# Substitutions in a minibinder against a Streptomyces amidohydrolase

The target is an amidohydrolase from Streptomyces, or possibly one domain of it.

Target sequence: MLVRHLLWTAVDLGLPLQLHTGFGDGDLRLHRADPALLTDWLRLTAGTVPVLLLHCWPYQRRAAYLAAVFERVHLDVGLTLHHVGPARAGAVLAEALEITPFRKLLYSSDACGVAEFHHLGALAFRRGLAELLQDRVDADELALPDALRFAAWAGRDNARRVYGLPGDAPDGD

Starting minibinder: MSEIIDISYEVDVSDEEEFRRVIEDIRRKVEDNKDREPYRFKIKFRDGEVVVYVRKIDMFNLR

Folding the sequences together gives this model.
Amino acid sequence: MLVRHLLWTAVDLGLPLQLHTGFGDGDLRLHRADPALLTDWLRLTAGTVPVLLLHCWPYQRRAAYLAAVFERVHLDVGLTLHHVGPARAGAVLAEALEITPFRKLLYSSDACGVAEFHHLGALAFRRGLAELLQDRVDADELALPDALRFAAWAGRDNARRVYGLPGDAPDGD
Amino acid sequence: MSEIIDISYEVDVSDEEEFRRVIEDIRRKVEDNKDREPYRFKIKFRDGEVVVYVRKIDMFNLR
């Protein structure tokens, strides 16, 4: 009830909305952090403001579904990759990208104030994405030029487009 | 500019009056500063609470 009012406030103000979903700490009720619970609200608001589903573990497939079917709904894997680490990043990305378009995938750092944590998270993302894309190229599911373009989208361009960042305004990915 | 870099609220989900006051405060601050910097709205859910952030958009801190 009150949470829905808060979500509508973001729409009224015209601001990008980041929703922390899935994994949290010990005082979180995980089943209530399921992004699928937003479905009715997304049906009402699709296309109004950018919506970014953050973290999402263990619901990354559910979040990927929402990003695939709703206009201006996006998946940001940054928090998940920090927790699962570089060895598992490829598997998490593969799950997210089963049906989510590459245009809808974002990575943002969650390493406030710690440069080494920023570096480790970015490394996990780049390595995991490179492994996933290489696997698709090796399987003849994706041409190498397309793989390089998709890497650039997920690593930078999608975030610039979705958030409308100045200086390098999106050109329409 | 530097006046509104980071705004956060911790709101008890059962306190409807506090929730309304927080929403009105957010609306006022965003309207007073919307022409200076792009902002984003972030929501975290906790047991019995909601944490709301209104933050400047920055490529290095989009969490």

Every structure described here, and every gain, loss or lack of change, is a computed estimate rather than a measurement.

## The second strand and the helix

Binder Y39, in the second strand, rests against target L15. What does Y39->I do?

Result: Predicted affinity is far lower, and the mutant has no reliable placement on the target. A shorter, β-branched side chain may be a poor stand-in for the ring. The starting design remains the incumbent, the best so far.

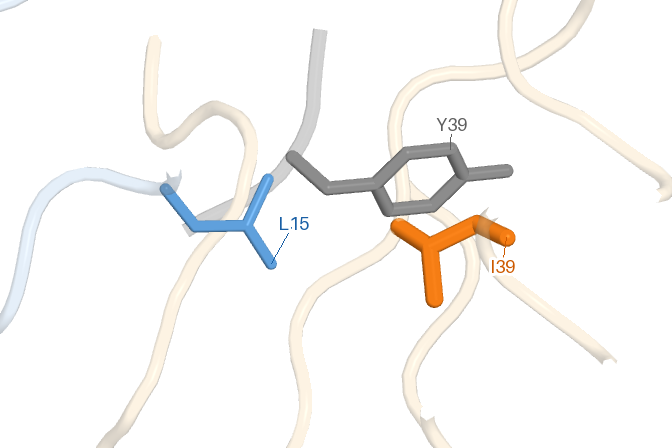
Y39->I laid onto the earlier pose, with the old side chain gray, the new one orange and target L15 blue. The close-ups each come from a single predicted structure, whose polar contacts are dashed; a bond that most other predictions lack is treated as absent in the text.

In the binder's helix, F19 lies against target L2 and L6. How does F19->L fare?

Result: The modelled interaction gets stronger, and this mutant becomes the incumbent. Leucine keeps target L2 but leaves L6, which binder I23 and V50 now touch. The smaller side chain may let its neighbours settle closer to the target helix.

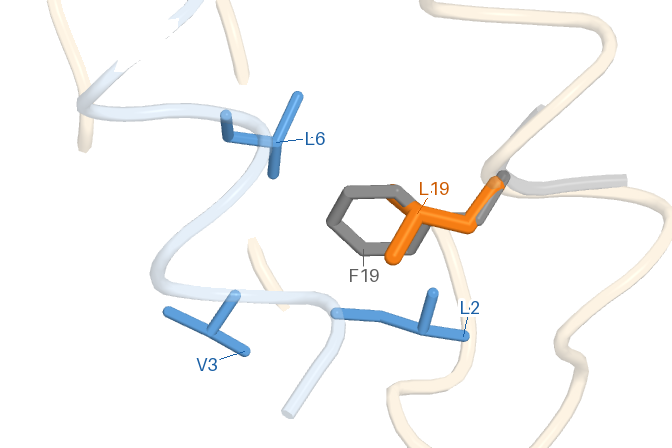
F19->L beside target L2, V3 and L6.

Binder Y39 now only grazes target L15 and P16. What follows from Y39->L?

Result: Predicted affinity is much lower, with no dependable pose. Leucine is not β-branched, so branching alone is unlikely to explain the losses at this position.

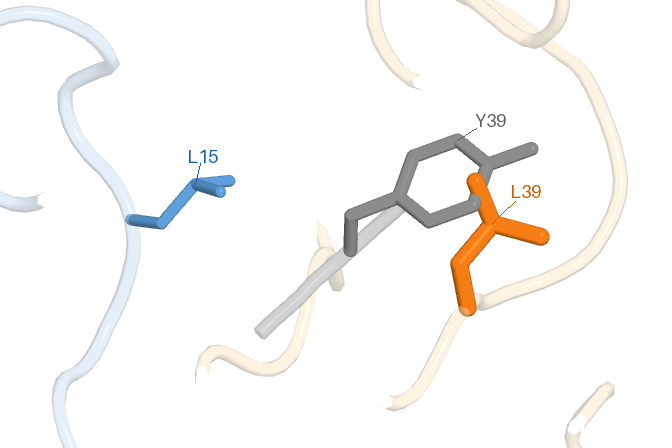
Y39->L beside target L15.

Binder I23 sits in the helix against target H5, L6 and T9. What is the effect of I23->L?

Result: The modelled interaction gets far weaker, and the binder's placement becomes uncertain. The two side chains are equal in size and similarly hydrophobic, which suggests that shape matters where these helices meet.

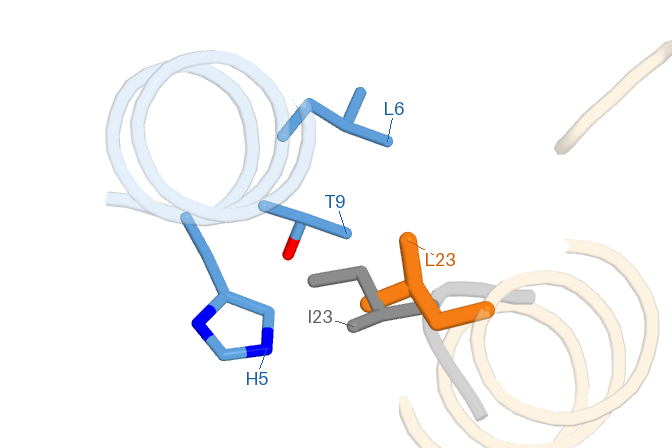
I23->L with target H5, L6 and T9.

## The C-terminus

The binder ends in R63, which touches target C112 and forms a salt bridge with target D110. What happens with R63->N?

Result: Predicted affinity is higher, and the substitution is carried forward. Asparagine gives up the salt bridge and only brushes target Q18, L54, H55, S108 and S109. These contacts do not explain the gain, though a smaller, neutral side chain may be easier to accommodate.

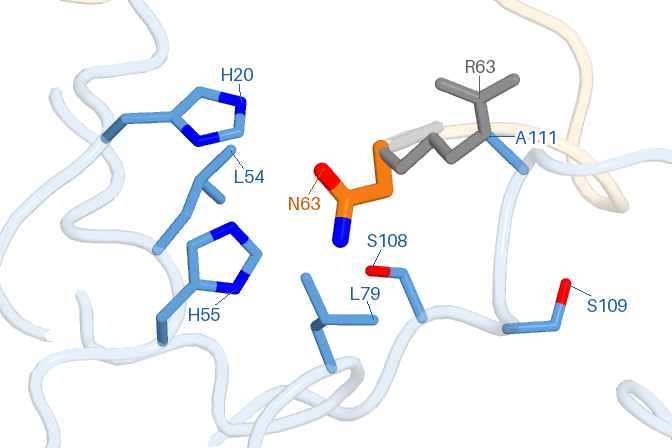
R63->N among target H20, L54, H55, S108 and S109.

Starting from those light contacts of binder N63, what does N63->Q change?

Result: Predicted affinity is about the same, so the incumbent keeps N63. Glutamine hydrogen-bonds to target D76 and the backbone of target S108, and lies against S108 and D110, while binder R40 loses its packing against target Q18. The new bonds may only repay the cost of shedding water and ordering a longer side chain.

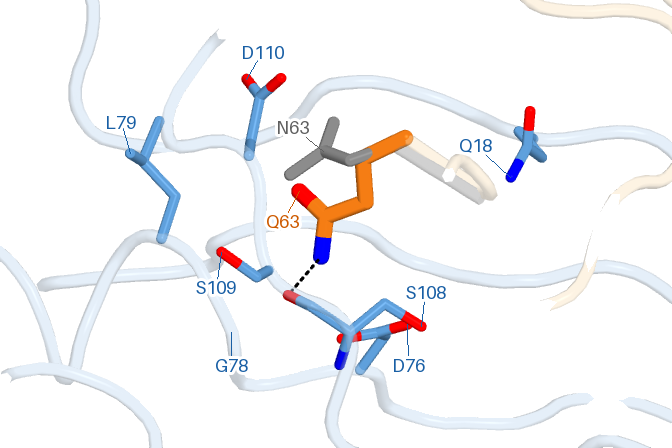
N63->Q with target Q18, D76, S108 and D110.

## The paired strands

In the incumbent, binder Y39 contacts target L15. How does Y39->M compare?

Result: The modelled interaction is much weaker, and no trustworthy pose emerges. A flexible hydrophobic chain apparently cannot replace tyrosine either.

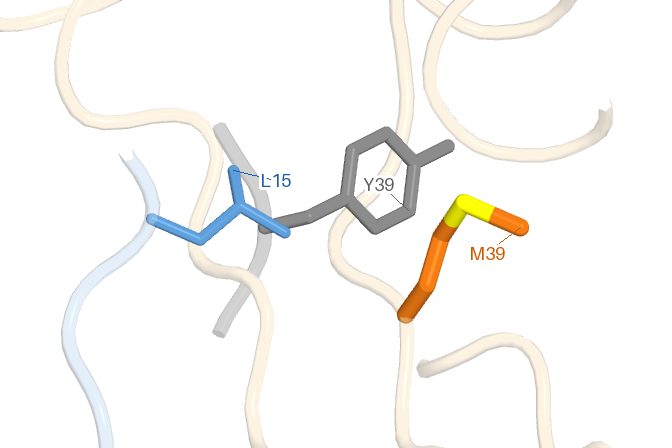
Y39->M laid onto the earlier pose, beside target L15.

Binder K42 lies across target Q18 and H20 and hydrogen-bonds to the latter. What comes of K42->L?

Result: Predicted affinity is lower. Leucine still touches both residues, but its side chain cannot form the hydrogen bond, so this side of the strand probably suits a polar group.

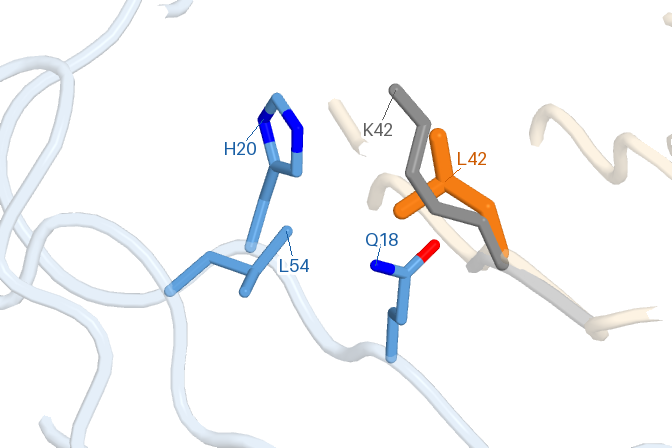
K42->L with target Q18, H20 and L54.

Binder I43 makes backbone hydrogen bonds with target Q18 and H20, while its side chain nestles among target L6, L17 and L19. What about I43->Q?

Result: The mutant has far lower predicted affinity and cannot be placed with confidence. Burying an amide among leucines is likely costly and may unsettle the strand pairing.

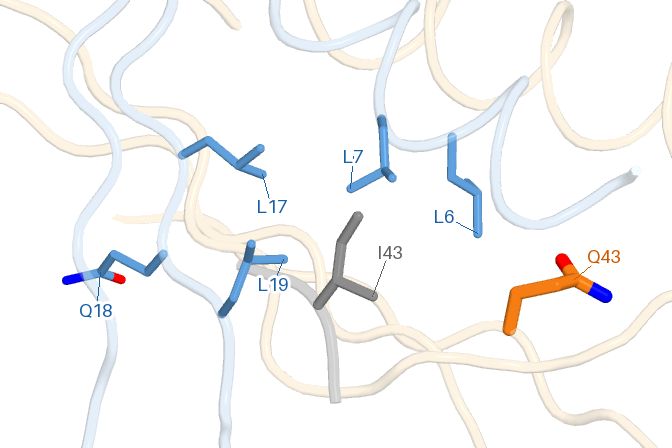
I43->Q laid onto the earlier pose, with target L6, L7, L17, Q18 and L19.

## The loops and the surrounding surface

Binder I57, in a loop, touches target Y163 and L165. Where does I57->V lead?

Result: The modelled interaction gets stronger, making this the incumbent. Valine keeps only target Y163. Elsewhere, binder L19 reaches target V3, and binder K34 meets target L13 and hydrogen-bonds to its backbone. Trimming the loop residue may let the whole binder seat better.

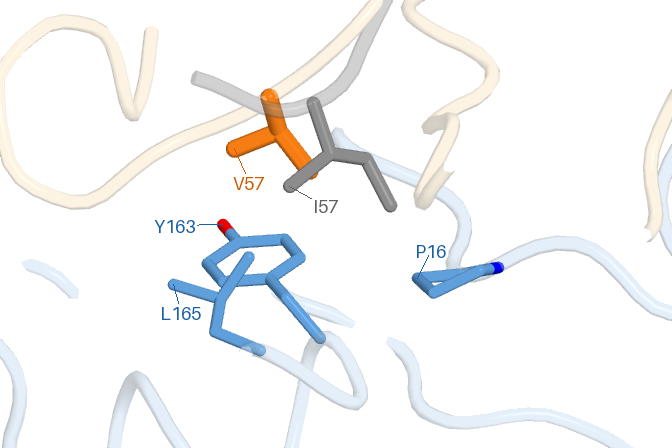
I57->V with target P16, Y163 and L165.

With V57 in place, binder Y39 still leans on target L15. What does Y39->M do in this setting?

Result: Predicted affinity is again far lower, without a reliable pose. Tyrosine's modest target contact does not explain such sensitivity, and its ring or hydroxyl may also support the binder's own fold.

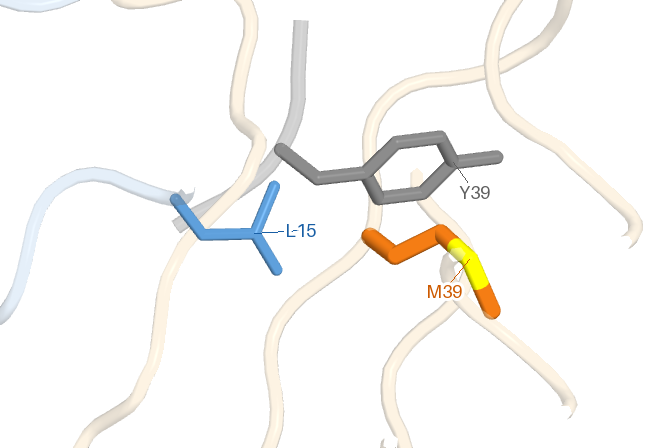
Y39->M laid onto the pose of the V57 design, beside target L15.

Binder R27, in the helix, lies against target T9 and forms a salt bridge with target D12. How does R27->E turn out?

Result: The modelled interaction gets much weaker, leaving the pose unresolved. Reversing the charge removes the salt bridge and probably sets up repulsion with the aspartate.

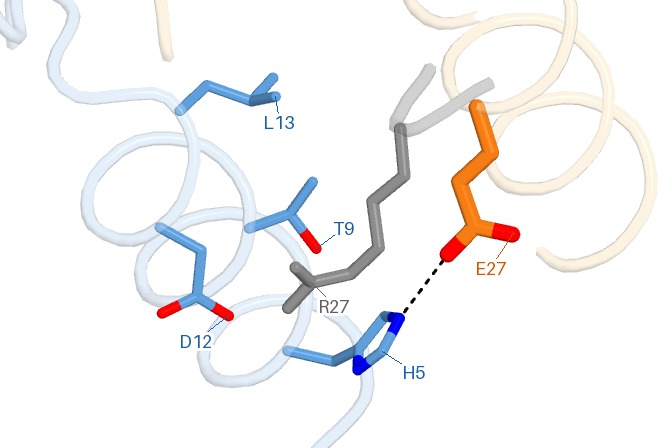
R27->E with target H5, T9, D12 and L13.

Binder R55, in the third strand, has no consistent contact with the target. What is the effect of R55->E?

Result: Predicted affinity is lower. Glutamate makes no steady contact either, but binder V13 and L19 lose target V3, and binder K34 stops packing against target L13. The effect is presumably indirect, through the binder's conformation or overall charge.

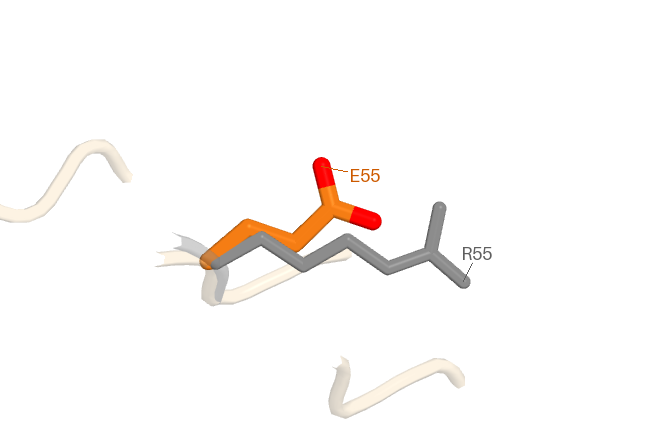
R55->E, with no target residue near enough to be drawn.

Binder P38, in the loop before the second strand, sits against target L165. What happens with P38->L?

Result: The modelled interaction is far weaker, and no convincing placement is found. Proline's rigid ring may shape the entry into the strand in a way that leucine cannot.

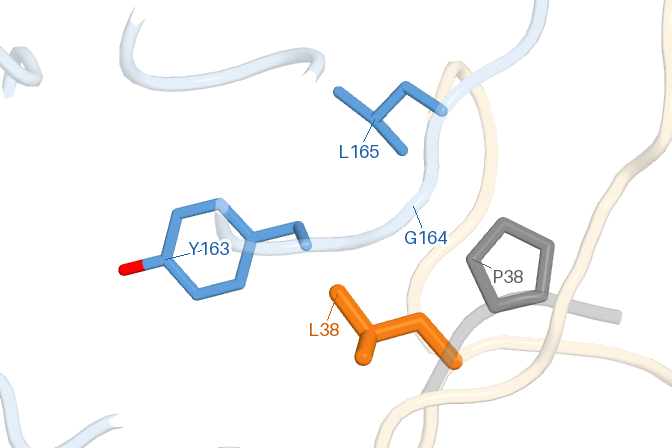
P38->L laid onto the earlier pose, with target Y163, G164 and L165.

Binder M59, in the C-terminal loop, stretches along target R156, A159, R160 and L165. How does M59->N fare?

Result: Predicted affinity is much lower. Asparagine only skims target R160 and L165. Binder L19, K34 and P38 lose packing, and new target contacts from binder V30, V57 and N63 do not make up for it. A short polar group seems ill suited to a patch of alanine, leucine and arginine stems.

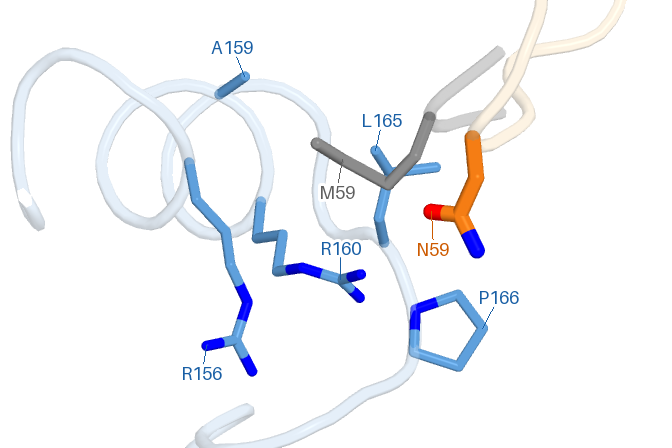
M59->N with target R156, A159, R160 and L165.

Against that same patch, what does M59->Q do?

Result: The modelled interaction gets weaker. Glutamine also just grazes target R160 and L165. Binder V57 gains target L165, but binder L19 and K34 lose target V3 and L13, respectively. The loss is smaller than with asparagine, suggesting that both length and hydrophobicity count.

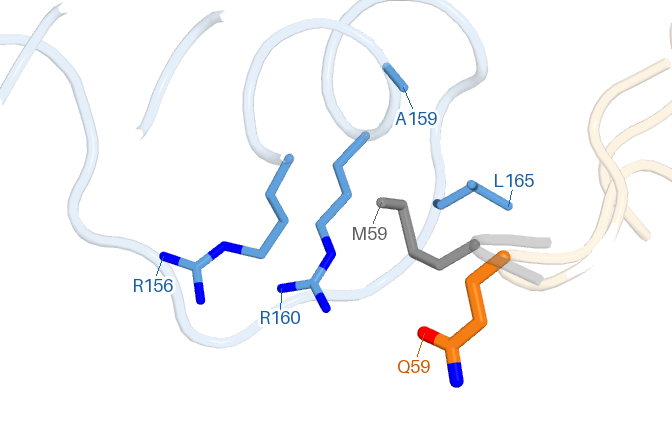
M59->Q with target R156, A159, R160 and L165.

## The whole interface

The best design carries F19->L + I57->V + R63->N. Its predicted affinity is far higher than the starting design's, and its interface is modelled with confidence.

Final sequence: MSEIIDISYEVDVSDEEELRRVIEDIRRKVEDNKDREPYRFKIKFRDGEVVVYVRKVDMFNLN

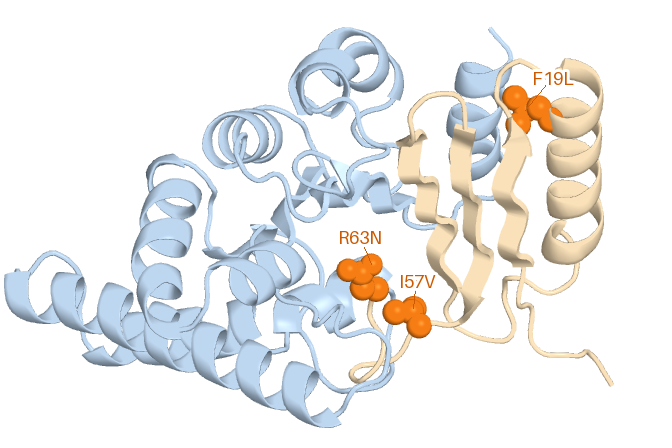
The final complex, with the target pale blue, the binder pale orange and the side chains that differ from the start as orange spheres.

The predictions favor a binder strand that pairs with target P16, Q18 and H20, with hydrophobic F41 and I43 set into the target's leucine-rich surface. Along that strand they prefer tyrosine at 39 and a hydrogen-bonding lysine at 42, with proline leading in at 38. In the binder's helix they favor leucine at 19, isoleucine at 23 and a positive charge at 27 facing target D12. The binder's tail does best with a compact valine at 57, a long hydrophobic methionine at 59 and a neutral amide at 63.

The models argue against aliphatic replacements for binder Y39, leucine at 23, 38 or 42, polar amides at 43 or 59, and glutamate at 27 or 55.